# Side-chain replacements in a minibinder against Enterococcus YmcA

The target is the cell fate regulator YmcA from Enterococcus, a member of the YheA/YmcA/DUF963 family. The binding site is an extended, almost entirely helical surface that mixes hydrophobic, polar and charged side chains.

Target sequence: MEEQLAKEPHVAQELAALQRLLSDHPIVQEFQEIQARALQNQGLLELEEALKQAQKEIVQFEHYEKPEAKKAAEQRYASLTNEYEQHPLVVAYRQALLQADELLQYVTTEIQKKMNKAIEEDETNASKN

Starting binder, 94 residues: KKLKEKKIEIASKLLEEGLKIFIPENFLKSKPMIKFLNFFKKKSEEIKKKDEKEVKKIKKELIKEVKKMSKNLGLFGGMGNIFKRIFYFYIILI

None of these binders has been made or assayed, so structures and outcomes alike are computed.

In the starting model, binder helix 1 lies along target residues including L15, F31 and M115. Binder helix 5 meets the target from Y93 to M115, and the loop before it approaches target E48. Each step applies one or more replacements to the incumbent, the best design so far.

## Step 1: V66T+F76E+Y88I

Binder V66 (helix 4) and Y88 (helix 5) have no stable contact with the target, while loop residue F76 grazes target E48 and Y84. Introduced into the incumbent, V66T+F76E+Y88I produces a predicted loss in binding and is dropped. The variant cannot be placed reliably on the target, and this step cannot separate the three replacements.

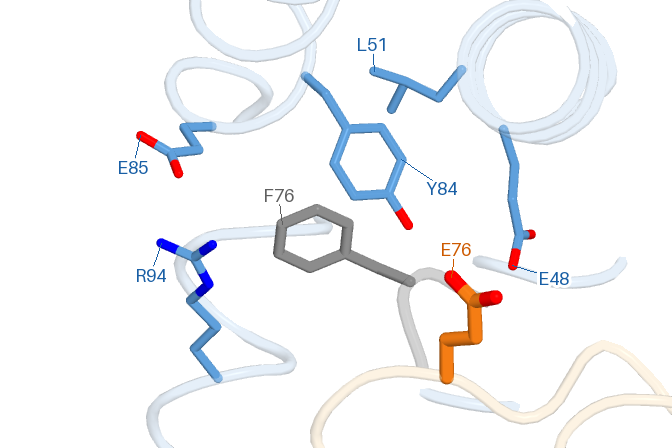
F76E overlaid on the earlier pose, with the old side chain gray, the new one orange, and target E48, Y84 and R94 among the blue residues. Throughout, dashed lines are the polar contacts of just the one model drawn; the text counts only contacts that most of the models share.

## Step 2: I10Y

Binder I10, in helix 1, rests against target V11 and M115. The short version for I10Y: likely no change in predicted binding, so the incumbent stays. Tyrosine keeps both contacts and reaches target L15, but binder E9 and K13 let go of target Q4 and L5. The gain and losses may cancel.

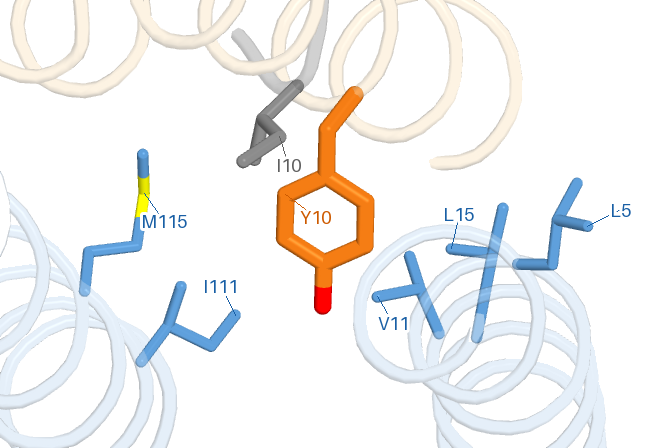
I10Y beside target V11, L15 and M115.

## Step 3: E9N+F22T

In binder helix 1, E9 touches target Q4, while F22 nestles among target V28, F31 and L104 and hydrogen-bonds through its backbone to Q35. The E9N+F22T variant's predicted grip is far looser than before, and it is discarded. No dependable pose emerges. Threonine is probably too small for the hydrophobic patch, although E9N may contribute.

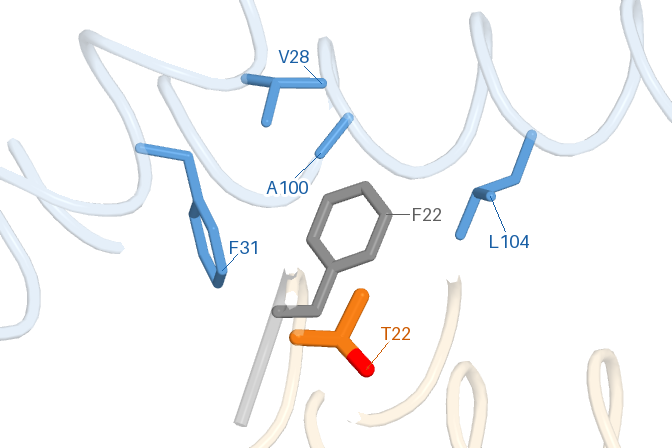
F22T with target V28, F31, A100 and L104.

## Step 4: E16H+F22D+F76L

Binder E16, in helix 1, has no regular partner; F22 covers the patch around target F31, and F76 skims target E48 and Y84. According to the prediction, E16H+F22D+F76L makes the binder much worse at holding the target. The variant has no trustworthy placement and is set aside. Burying aspartate among hydrophobic residues is a plausible cause, but is not isolated here.

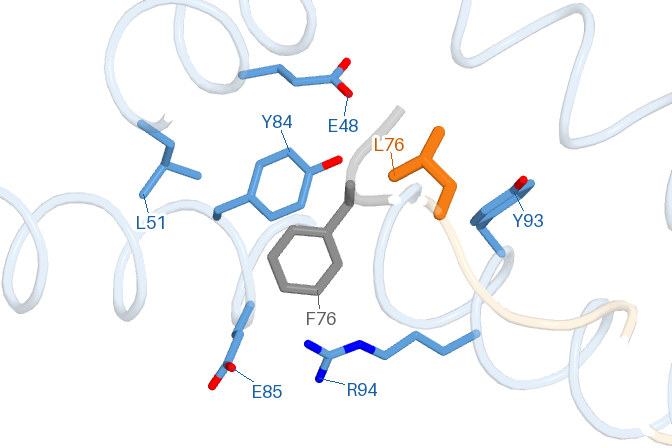
F76L overlaid on the earlier pose, near target E48, L51 and Y84.

## Step 5: K7M

Binder K7, in helix 1, lies against target M115 and I119. With K7M, modelled binding holds steady, and lysine stays. Methionine meets the same pair, perhaps doing only what lysine's hydrocarbon stem already does. Contacts with target Q4 and L5 lapse, as does that between binder F27 and target L39.

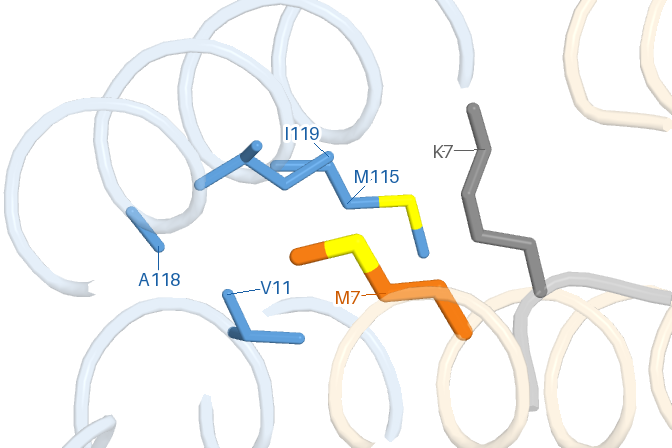
K7M near target M115 and I119, with the old binder overlaid on the new pose.

## Step 6: F22W+L75Y

Binder F22 sits against target V28, F31 and L104, and loop residue L75 touches target E48 and forms a backbone hydrogen bond to it. F22W+L75Y: a worse binder by prediction, and not retained. The pose is too uncertain to read contacts from. Both side chains grow, so crowding at either position is possible.

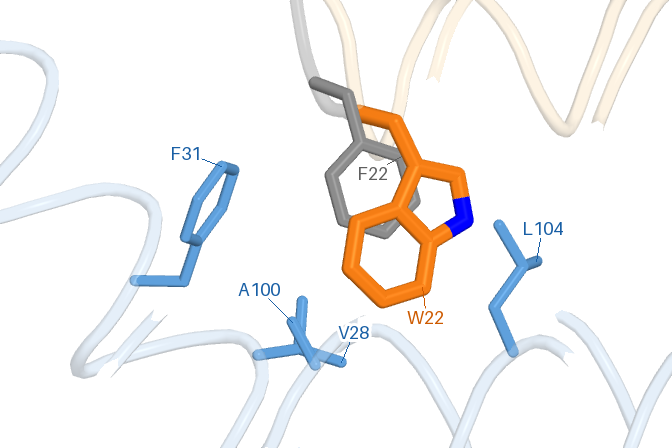
F22W among target V28, F31, A100 and L104.

## Step 7: F76E

Binder F76, in light contact with target E48 and Y84, now changes alone. Introduced into the incumbent, F76E produces a loss in computed binding and is dropped. No reliable pose results, but repulsion from target E48 is a reasonable inference. This replacement could be enough to explain step 1.

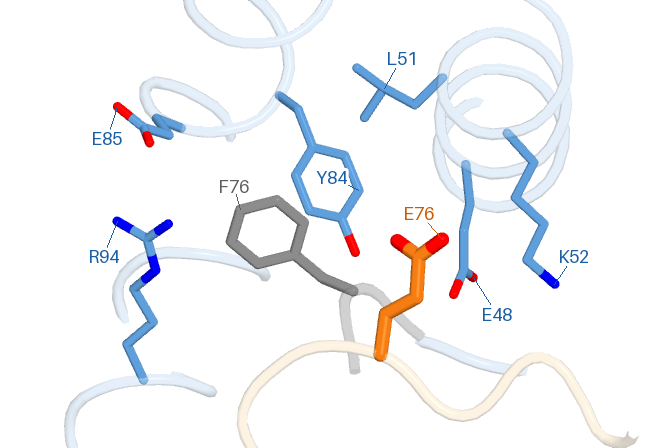
F76E overlaid on the earlier pose, near target E48, Y84 and E85.

## Step 8: F76R

The same binder phenylalanine, brushing target E48 and Y84, becomes arginine. The short version for F76R: likely far better binding, as modelled, and a new incumbent. Arginine lies against target L51 and Y84 and hydrogen-bonds to Y77. Its long stem and polar tip appear to suit this partly hydrophobic spot. Nearby target glutamates may favor the positive charge, though no salt bridge appears.

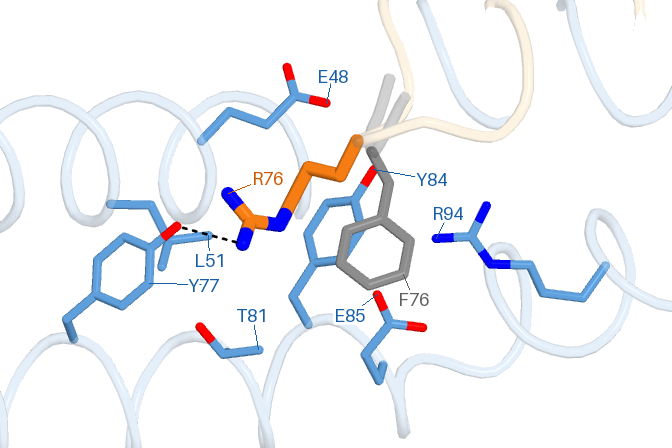
F76R with target E48, L51, Y77 and Y84.

## Step 9: I21F+P24A

Binder I21, in helix 1, contacts target L22 and makes a backbone hydrogen bond to Q32. Binder P24, in the following loop, leans on target Q35 and L39. The I21F+P24A variant's computed grip is much looser than before, so the incumbent stands. Without a credible pose the cause is uncertain: phenylalanine may crowd its neighbors, or losing proline may loosen the loop.

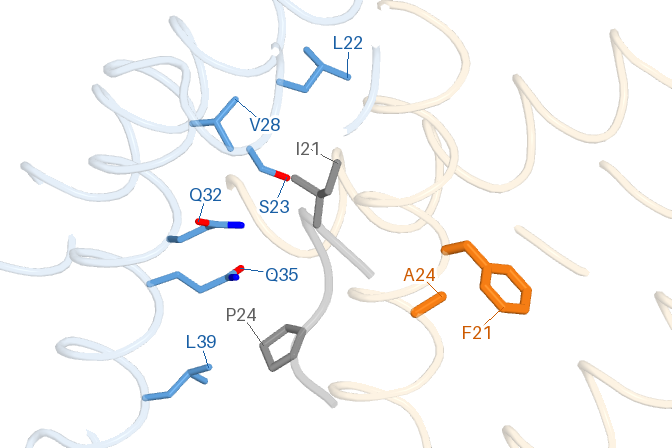
I21F+P24A overlaid on the earlier pose, near target L22, Q32, Q35 and L39.

## Step 10: N81I

Binder N81, in helix 5, makes no lasting contact with the target. According to the prediction, N81I makes the binder better at holding the target, and it is carried forward. Isoleucine only grazes target L97 and D101, while binder F22 gains contact with target L22 and binder I82 with target D101. The benefit may come partly from better seating of the wider interface.

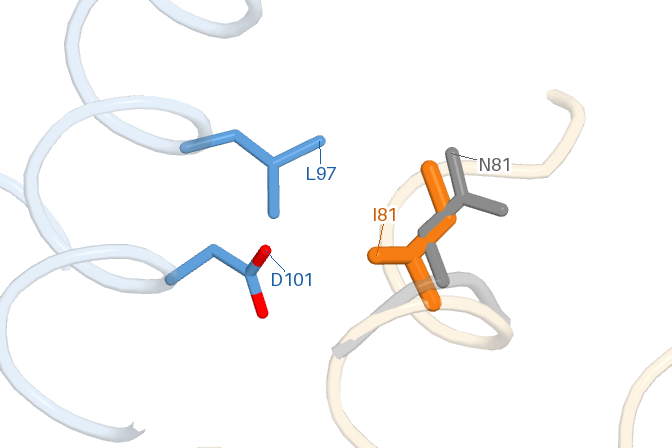
N81I beside target L97 and D101.

## Step 11: E17I

Binder E17, in helix 1, just reaches target Q19. With E17I, predicted binding holds steady, and the incumbent is unchanged. Isoleucine settles against target L15 and Q19, but binder F22 loses target L22 and binder R85 loses a hydrogen bond to target Q105. These losses may offset the added packing.

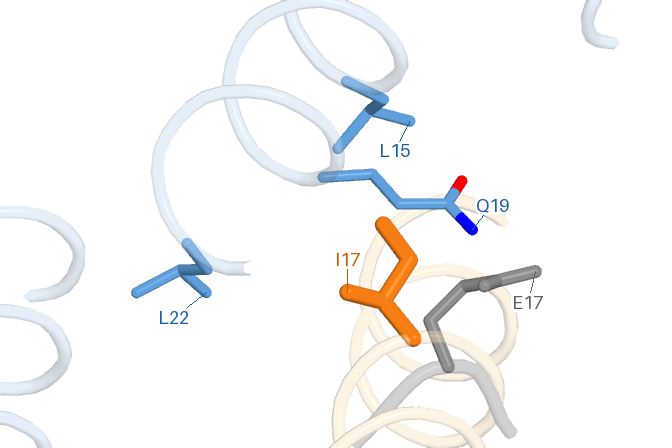
E17I beside target L15, Q19 and L22.

## Step 12: R76F

Binder R76 contacts target L51 and Y84, with hydrogen bonds to target Y77 and, through backbone, R94. R76F: a far worse binder in the model, so arginine stays. The ring touches target L51, Y77 and Y84, and the loop forms backbone bonds to target E48 and Y84. However, both original hydrogen bonds disappear, along with that from binder R85 to target Q105. Packing apparently cannot substitute for arginine's polar interactions.

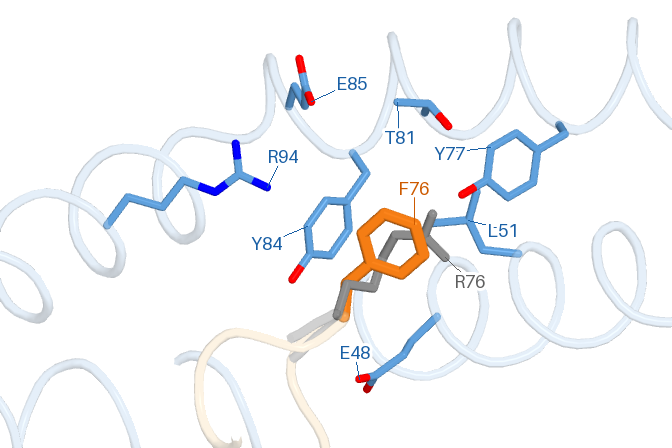
R76F with target E48, L51, Y77, Y84 and R94.

## Step 13: K7I+E17I

In binder helix 1, K7 rests on target M115 and I119, and E17 lightly meets target Q19. Introduced into the incumbent, K7I+E17I produces a predicted gain in binding, and both are kept. I7 retains lysine's partners, and I17 lies against target L15 and Q19. The two losses of step 11 recur, while binder R85 gains packing against target D101.

Because E17I alone is neutral on the same incumbent, K7I appears to matter, alone or in combination. Methionine gives no gain in step 5, so shape or context probably counts beyond hydrophobicity.

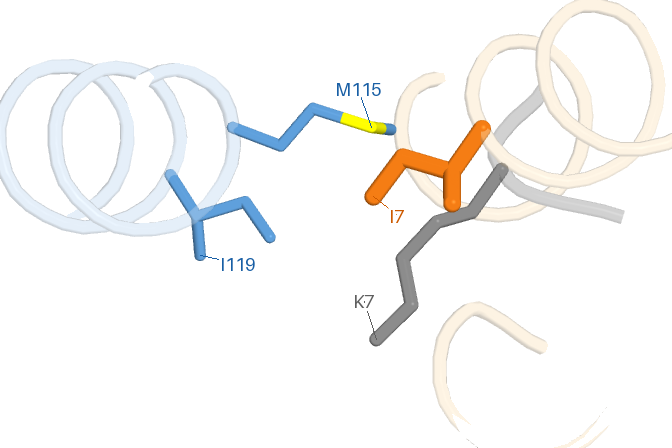
K7I beside target M115 and I119.

## Step 14: I92S

Binder I92, in helix 5, has only marginal contact with target Q112. The short version for I92S: likely no change in computed binding, and isoleucine remains. Serine hydrogen-bonds to target Q112, but binder L75 loses its backbone bond to target R94 and binder I86 parts from target L104, possibly an even trade.

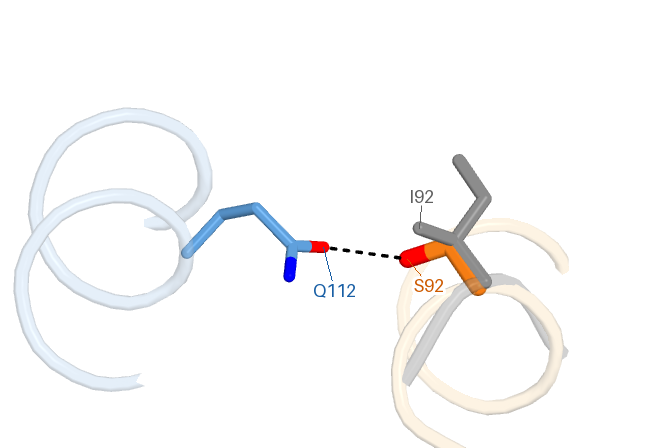
I92S beside target Q112.

## Step 15: E9K+G18L+G78D

In binder helix 1, E9 touches target Q4 and G18 has no consistent partner. In helix 5, G78 skims target Y93, R94 and L97. The E9K+G18L+G78D variant's predicted grip is tighter than before, making it the incumbent.

K9 still meets target Q4, L18 reaches target L104, and D78 lies against target Y93 and R94, forming a salt bridge with the latter. Nearby contacts shift, with binder I82 trading target D101 for A100. Both former glycines plausibly add useful surface, and leucine also favors a helix, but no replacement can be credited alone.

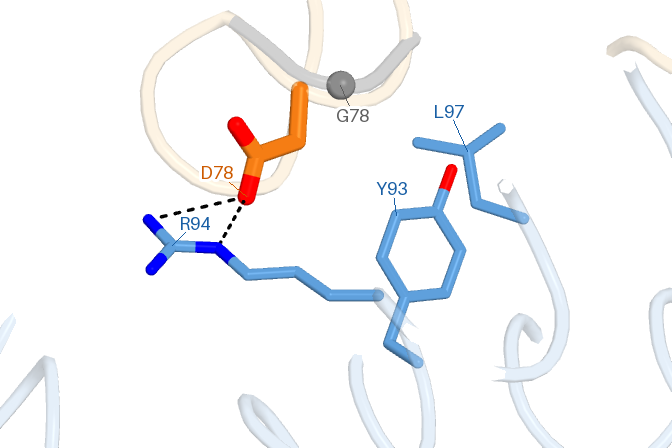
G78D with target Y93, R94 and L97.

## Step 16: L18K+R76K+I82F

Binder L18 touches target L104, binder R76 engages target L51, Y77 and Y84, and binder I82, in helix 5, fits against target L97, A100 and L104. According to the prediction, L18K+R76K+I82F makes the binder far worse at holding the target, and it is discarded.

K18 scarcely reaches target L104. K76 keeps target L51 and Y84 and adds a backbone bond to E48, but lacks the bond to Y77. F82 meets target L97 and D101, leaving A100 and L104. A charge beside hydrophobic surface, a shorter hydrogen-bond donor and an oversized ring could each contribute.

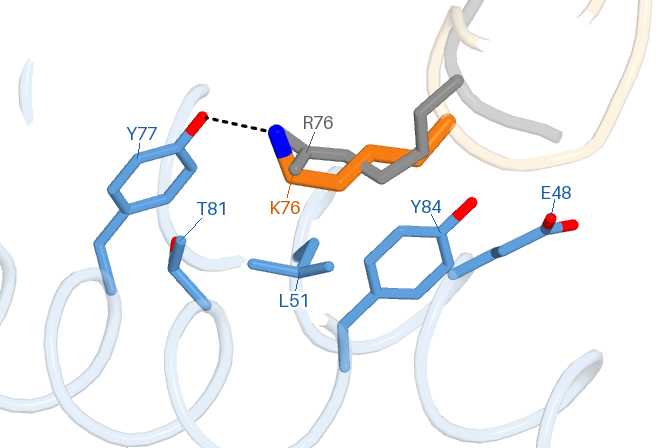
R76K with target E48, L51, Y77 and Y84.

## Step 17: L3Y

Binder L3, at the start of helix 1, contacts target I119 and D122. With L3Y, expected binding holds steady, and leucine stays. Tyrosine keeps only target D122, which suggests some tolerance at this end of the interface.

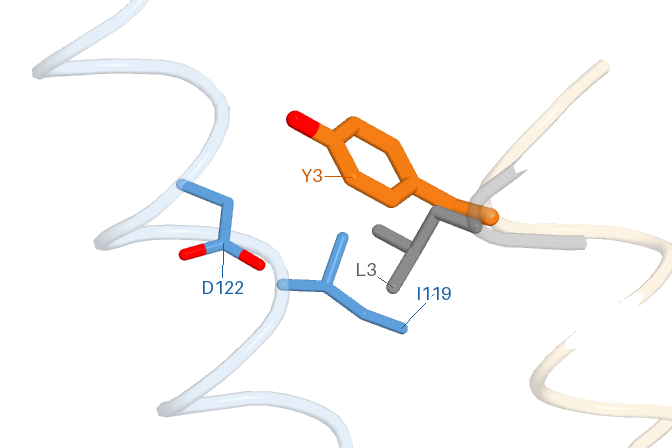
L3Y beside target I119 and D122.

## Step 18: P24Q

Binder loop residue P24 rests against target Q35 and L39. P24Q: a worse binder by prediction, so proline is retained. Glutamine keeps target Q35 but loses L39, and binder I82 shifts from target L104 to D101. Proline's compact ring probably supplies both packing and loop rigidity, consistent with step 9.

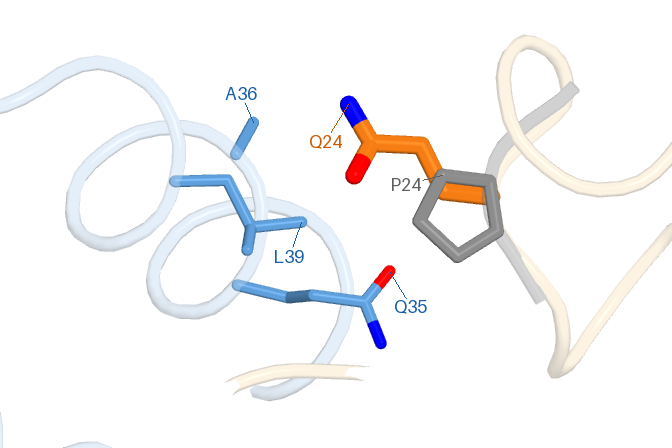
P24Q beside target Q35, A36 and L39.

## The resulting design: K7I+E9K+E17I+G18L+F76R+G78D+N81I

The best design overall is the incumbent from step 15. Its predicted binding is far better than the starting binder's, and its interface is modelled with confidence.

Final sequence: KKLKEKIIKIASKLLEILLKIFIPENFLKSKPMIKFLNFFKKKSEEIKKKDEKEVKKIKKELIKEVKKMSKNLGLRGDMGIIFKRIFYFYIILI

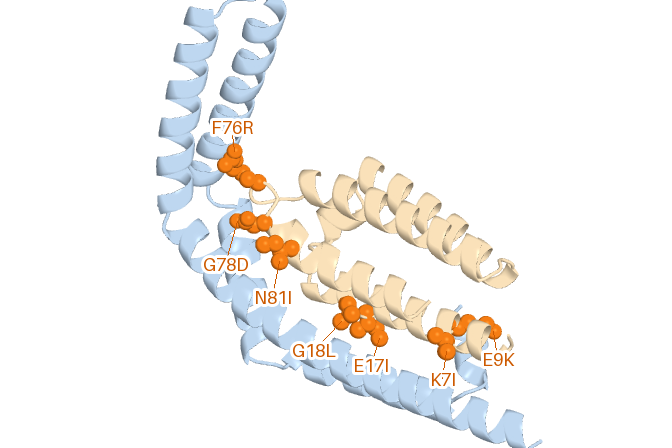
The whole final complex, with the target pale blue, the binder pale orange and side chains that differ from the start as orange spheres.

## What this target wants from a binder

The predictions most clearly favor arginine at binder position 76, lying along target L51 and Y84 and hydrogen-bonding to Y77. Single replacements also support isoleucine at binder position 81, beside target L97, and proline at 24, against target Q35 and L39.

Much of the remaining modelled interface is hydrophobic. Binder F22 covers target V28, F31 and L104, binder I21 meets target L22, and binder I82 meets target L97, A100 and L104. Every variant altering these three fares worse, though always with other replacements present. Also favored, but only in combinations, are aliphatic side chains at binder positions 7, 17 and 18, and aspartate at 78 opposite target R94. Binder R85 forms a salt bridge with target D101 but is never varied.

The predictions argue against glutamate or phenylalanine at binder position 76 and glutamine at 24. More tentatively, they disfavor small polar or charged residues at 22, lysine at 18 or 76, and bulkier aromatic side chains at 21, 22, 75 or 82. An added contact, as at binder position 10 or 92, brings no predicted gain in these variants, where others are lost in exchange.